# Fitting a minibinder to an XRE family regulator

The site on this bacterial XRE family transcriptional regulator mixes nonpolar side chains with acids, bases and exposed backbone. A binder has to cover the nonpolar surface while compensating polar groups for the water they lose.

Target sequence: MKNFKGSMSMSEAVRRMVDDSGLPLKAIAAETGKGYTTLYRELDSEDDGAKIGVDTLPLLIRACCGDAPQEPPLPLVVLAARFGFRLVSDDVQPDKDDVRDECLDDGQALAAFHRAVREGKANPHTIEQMATELATEIAETSAAYASEWERQNRELQ

Starting minibinder, 65 residues: MMSLERIKAHAKGMSRAEQIDILESQLDYDQSRVRKGAYEPGSEEHRDAKEYIEEIKRELRRLKA

Co-folded model of the target and the binder:
Amino acid sequence: MKNFKGSMSMSEAVRRMVDDSGLPLKAIAAETGKGYTTLYRELDSEDDGAKIGVDTLPLLIRACCGDAPQEPPLPLVVLAARFGFRLVSDDVQPDKDDVRDECLDDGQALAAFHRAVREGKANPHTIEQMATELATEIAETSAAYASEWERQNRELQ
Amino acid sequence: MMSLERIKAHAKGMSRAEQIDILESQLDYDQSRVRKGAYEPGSEEHRDAKEYIEEIKRELRRLKA
């Protein structure tokens, strides 16, 4: 199946996210502070007069996907792709207590990526996947550092 | 894939009347989506949506029995 995320409208991305959540629309409406009928109209593809507000989007994402989703919510993916950006997850709760362990993972990912590039045998999509994985590892290291920094500074204050 | 599992989990502990209200509201929304062409006819998504609608109807019949 061809990926249409770059051409999909934000409204379509939101509708798909809501549909895929499996949650009742009344529950989603309650969590966003909107009336059921209001949200119903905003999601109805034929009602051009009822638009999803910009500030409603984070609330819908939270209601459908939670505060720490394992995969990027579709509306974020569509928006980023439209402007040529990729999403990388921030690791708010890293599994490792030591930033040094995260740095070791980054080094291994970097070495693998450089090896593949130097060999020149992998197709470009494989190289792009490795680049994305490396960016993810670096973001996890940054998140681990930030978490450790906040913890240390809270104890000193 | 659409499923009643999350609706039933959300409705756990609610009264029978509240459960019926949630399911009737969901039925109306999903039927409207199919009627307005949200899913390509003949697609897996269209079949899944129609099966989900029938599942909601069966659950409503069970609750109203």

Initially, the binder's first helix lies against the target's G22–P24 loop, and its second runs across target L25, K26, Y36 and Y40 toward the charges around D19. All structures and binding effects here are computed estimates that experiments would need to confirm. Each design makes one replacement in the parent sequence, meaning the best binder so far.

## Around the target's proline loop

Is binding predicted to be tighter or looser after I7->E?

Result: Looser. In the first helix, binder I7 rests against target P24. The glutamate variant cannot be placed reliably, so its contacts are unknown, but a charge probably suits the nonpolar proline ring poorly.

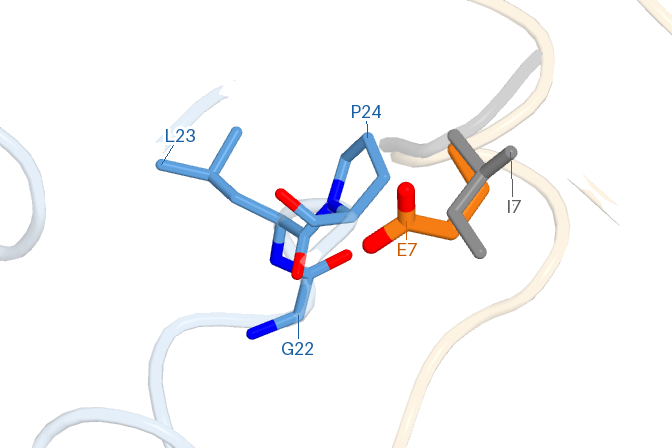
I7->E overlaid on the parent's pose near target G22, L23 and P24, with the old side chain gray, the new one orange and target residues blue. Dashes in these pictures mark polar contacts in a single prediction; the text counts only contacts that most of the models share.

Is the I22->T variant expected to bind the target worse?

Result: No, about equally. Both side chains reach target P24 from the second helix, suggesting that the smaller threonine suffices. Binder M1 also gains a backbone hydrogen bond with target D20, but the parent sequence stays.

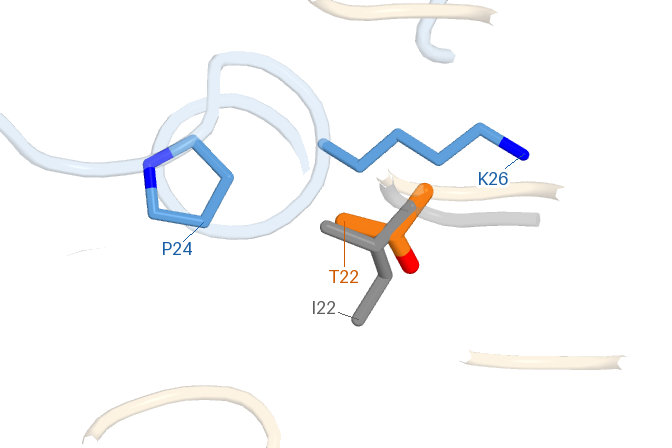
I22->T beside target P24 and K26.

Which is predicted to bind more tightly, the H10->I variant or the parent sequence?

Result: The parent sequence. Binder H10, in the first helix, touches target P24 and A27, whereas the isoleucine design finds no dependable placement. Nonpolar character alone seems insufficient here.

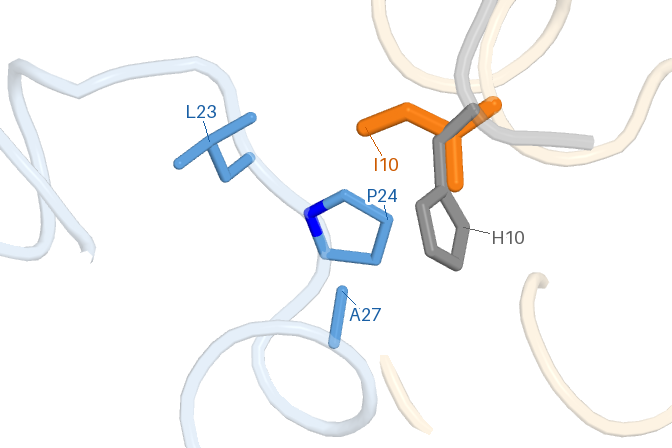
H10->I beside target L23, P24 and A27.

Is the Q26->D variant modelled as a stronger or weaker binder than the parent sequence?

Result: Weaker. Binder Q26, in the second helix, hydrogen bonds to the backbone of target L25. With the shorter, charged aspartate, the binder's position is uncertain, leaving no contacts to explain the loss.

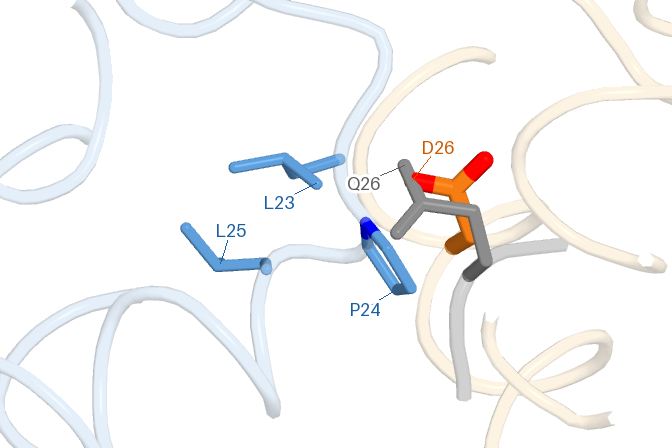
Q26->D beside target L23, P24 and L25.

Would H10->D be expected to bind better or worse than the parent sequence?

Result: Worse. Histidine's contacts with target P24 and A27 again give way to an unresolved arrangement. Since both isoleucine and aspartate fall short, the ring's shape or polarity may matter.

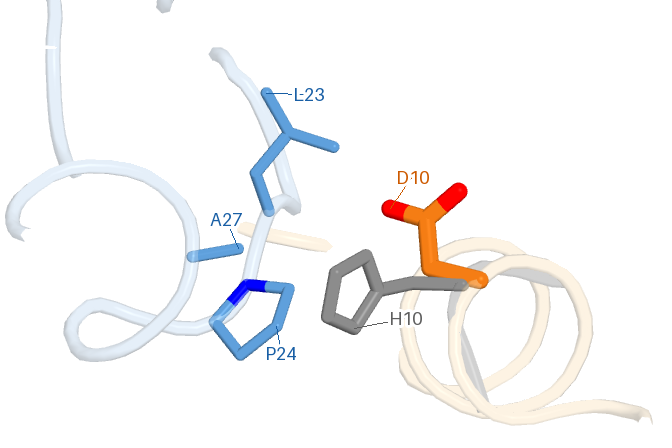
H10->D overlaid on the parent's pose near target L23, P24 and A27.

## Target D19 and the adjoining loop

Is computed binding tighter or looser after D30->R?

Result: Tighter. Binder D30, in the second helix, has no lasting target contact, while arginine lies against target D19 and hydrogen bonds to its backbone. Greater reach and a positive charge near this acid plausibly help. R30 is carried forward.

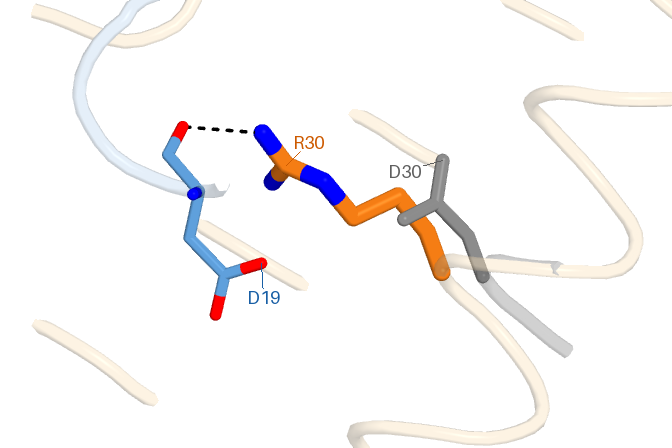
D30->R beside target D19.

Is the I7->W variant predicted to bind the target worse?

Result: No, far better. Tryptophan keeps the contact with target P24, and its backbone now hydrogen bonds to that of target G22. Binder R6 gains a bond to the backbone of target C64, binder H10 shifts from target P24 and A27 to L23, and binder I22 meets target K26, which loses its bond to binder S25.

Aromatic rings often fit well against proline, though the wider rearrangement may contribute too. The parent sequence now carries W7 and R30.

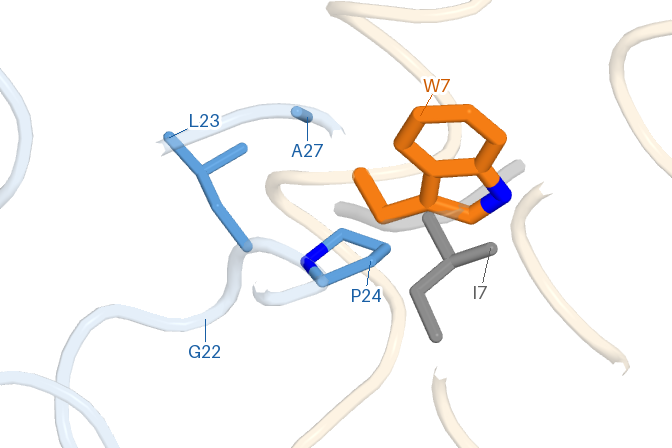
I7->W beside target G22, L23, P24 and A27.

## The central patch and its flanks

Compare Y29->M with the parent sequence: which is modelled to bind more tightly?

Result: The parent sequence, by far. Methionine touches target L25 and Y40 from the second helix just as tyrosine does, but binder S25, R33 and K36 lose interactions with target Y36, E12 and E46, respectively. The rigid ring may seat the helix in a way that a flexible chain cannot.

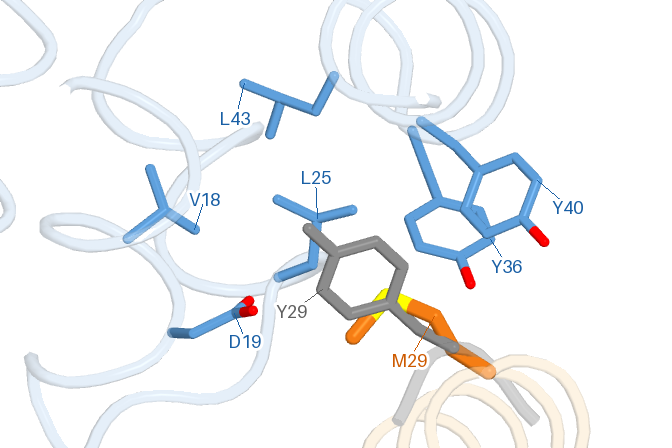
Y29->M among target L25, Y36, Y40 and L43.

Is R6->V predicted to make a stronger or weaker binder?

Result: Much weaker. From the first helix, binder R6 hydrogen bonds to the backbones of target S21, A63 and C64. Valine preserves contact with target G22 and L23, but its side chain cannot donate hydrogen bonds, which likely explains the drop.

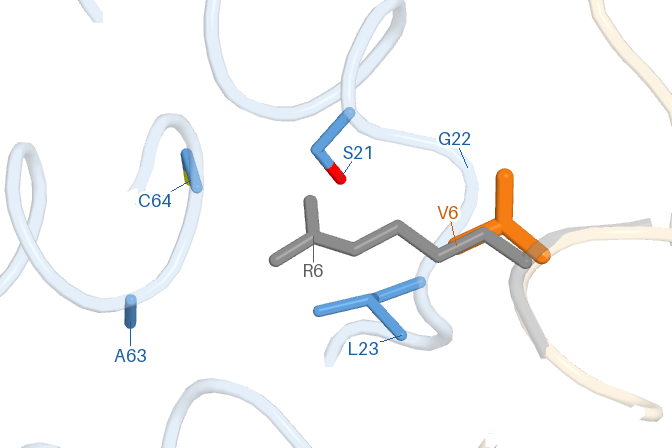
R6->V among target S21, G22, L23, A63 and C64.

Would the Y39->F variant be expected to bind better or worse?

Result: Neither; about the same. Binder Y39, in a loop, touches and hydrogen bonds to target D19. Phenylalanine lacks the hydroxyl and only grazes that residue, so the bond appears dispensable. The parent sequence keeps Y39.

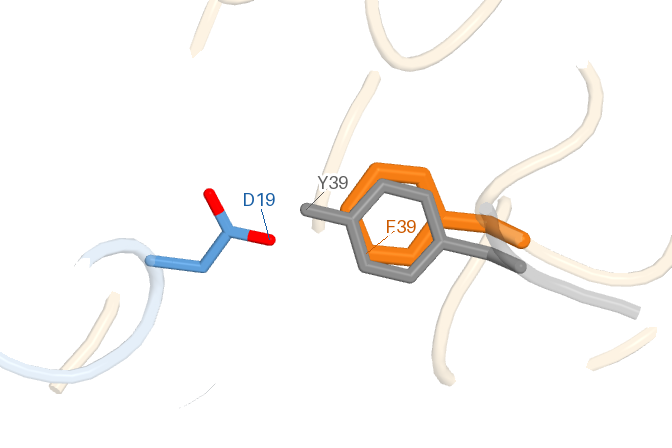
Y39->F beside target D19.

Is modelled binding tighter or looser after R6->W?

Result: Far looser. Tryptophan touches target L23 but makes none of arginine's backbone bonds. Binder H10 leaves target L23 and binder R30 loses a salt bridge to target D19, although binder S25 regains its bond to target K26. Together with the valine design, this suggests that neither small nor bulky nonpolar groups can stand in for arginine's donors.

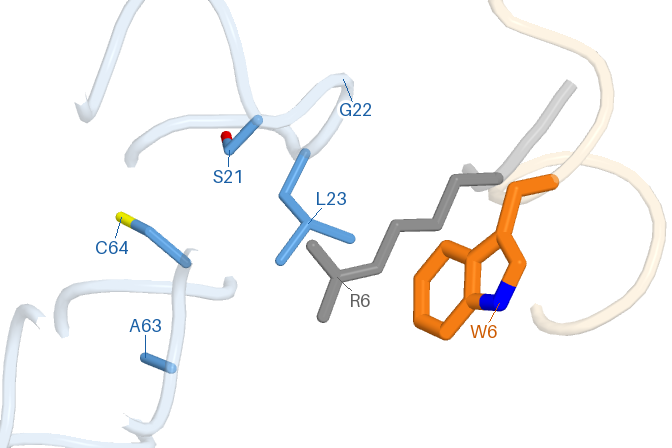
R6->W among target S21, G22, L23, A63 and C64.

Is the R33->T variant expected to bind worse than the parent sequence?

Result: No, about equally. Binder R33, in the second helix, forms salt bridges with target E12 and D19 but presses against the positive target R15. Threonine hardly reaches the surface, while binder Y29 picks up a hydrogen bond to target D19. These gains and losses may cancel, and R33 stays.

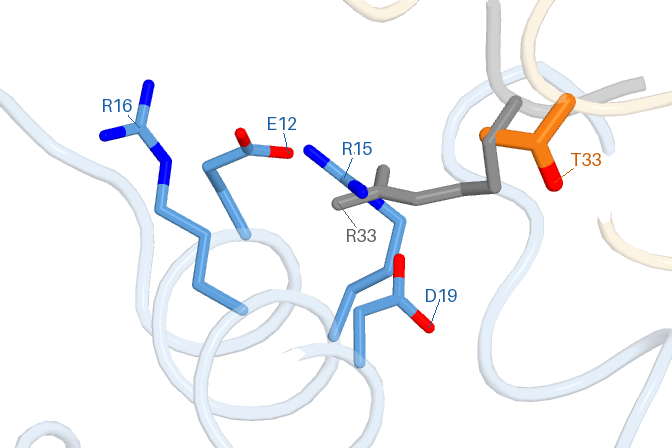
R33->T near target E12, R15, R16 and D19.

Which has the tighter predicted binding, W7->N or the parent sequence?

Result: The parent sequence, by a wide margin. Asparagine still touches target P24 but loses the backbone bond to target G22. Binder H10 moves from target L23 to A27, binder I22 leaves target K26, and binder R30 loses its salt bridge. New hydrogen bonds to target K26 and Y40 apparently cannot make up for removing the broad ring.

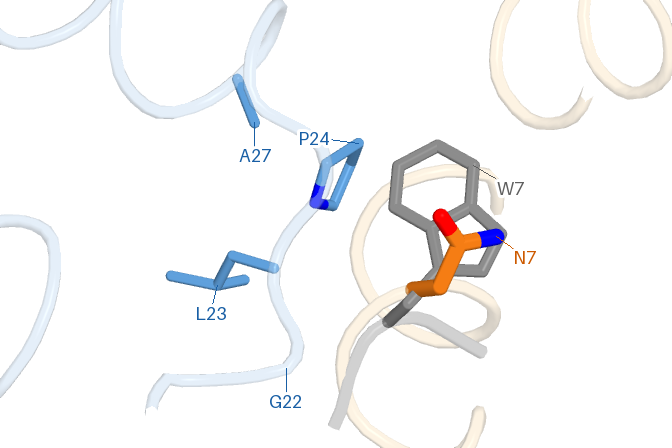
W7->N beside target G22, L23, P24 and A27.

## The binder's second helix and following loop

Is S25->E computed to be a stronger or weaker binder than the parent sequence?

Result: Much weaker. Binder S25 sits against target Y36, with a hydrogen bond involving backbone. Glutamate keeps the contact and forms a salt bridge with target K26, but that hydrogen bond disappears. Binder K36 gains a salt bridge to target E46, while binder R30 loses its own to target D19. The longer side chain may disturb the helix's fit.

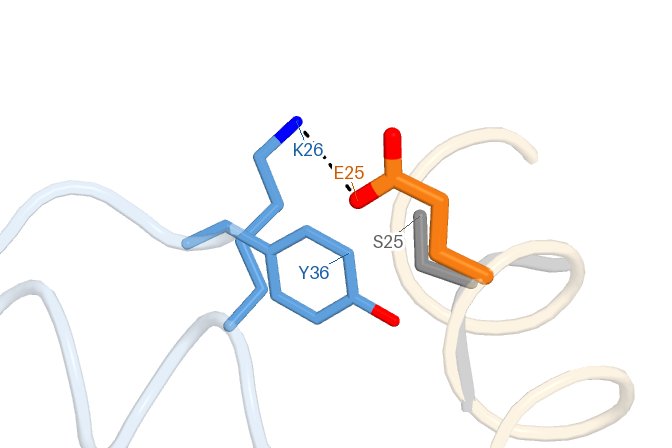
S25->E beside target K26 and Y36.

Would A38->E be predicted to bind better or worse?

Result: Neither; about the same. Binder A38, in the loop, only brushes target E12 and R16. Glutamate hydrogen bonds to target S45 but approaches the negative target D44, and binder R33 loses its salt bridge to target E12. The effects seem to balance, and A38 stays.

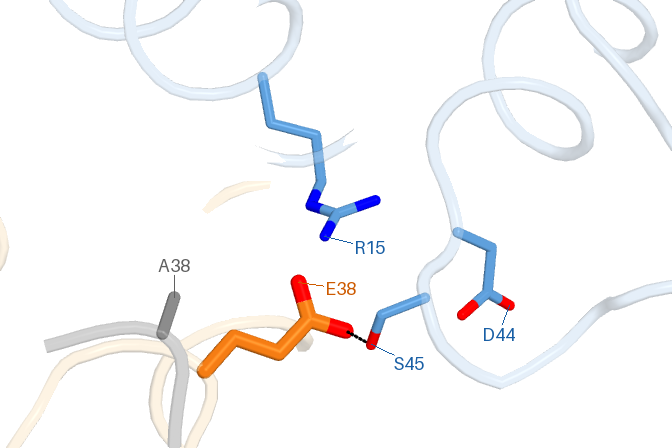
A38->E near target R15, D44 and S45.

With W7 and R30 present, is predicted binding tighter or looser after Q26->D?

Result: Tighter. Like glutamine, aspartate touches target P24 and hydrogen bonds to the backbone of target L25. The differences lie elsewhere: binder R30 trades its salt bridge with target D19 for a bond to the backbone of target L23, binder H10 regains target A27, and binder K36 pairs with target E46.

D26 is kept. The same replacement does worse in the starting binder, so its benefit seems to depend on W7, R30 or both.

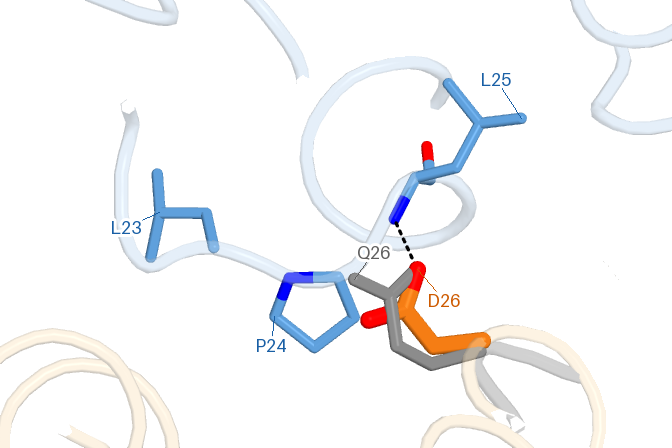
Q26->D beside target L23, P24 and L25.

## The whole interface

The best design combines I7->W/Q26->D/D30->R. It is predicted to bind far better than the starting binder, with a confidently modelled interface.

Final sequence: MMSLERWKAHAKGMSRAEQIDILESDLDYRQSRVRKGAYEPGSEEHRDAKEYIEEIKRELRRLKA

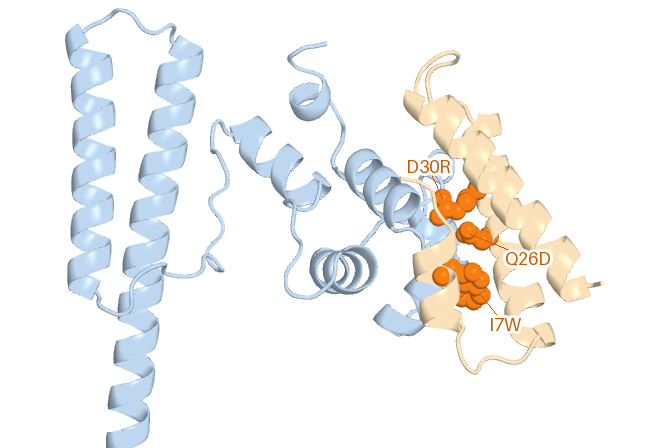
The final complex, with the target pale blue, the binder pale orange and the side chains of I7->W/Q26->D/D30->R as orange spheres.

On the binder's first helix, the predictions favor arginine at position 6 to bond with target backbone and a broad aromatic ring at 7 against target P24. Histidine is preferred at 10, though tested only in the starting binder. On the second helix, they favor a small serine at 25, tyrosine at 29 against target L25 and Y40, arginine at 30 near target D19, and aspartate at 26 once W7 and R30 are present. Binder positions 22, 33, 38 and 39 tolerate the replacement tried at each.

The predictions argue against removing the binder's R6 donors or Y29 ring, putting glutamate or asparagine at 7, or lengthening S25 to glutamate, even though that adds a salt bridge.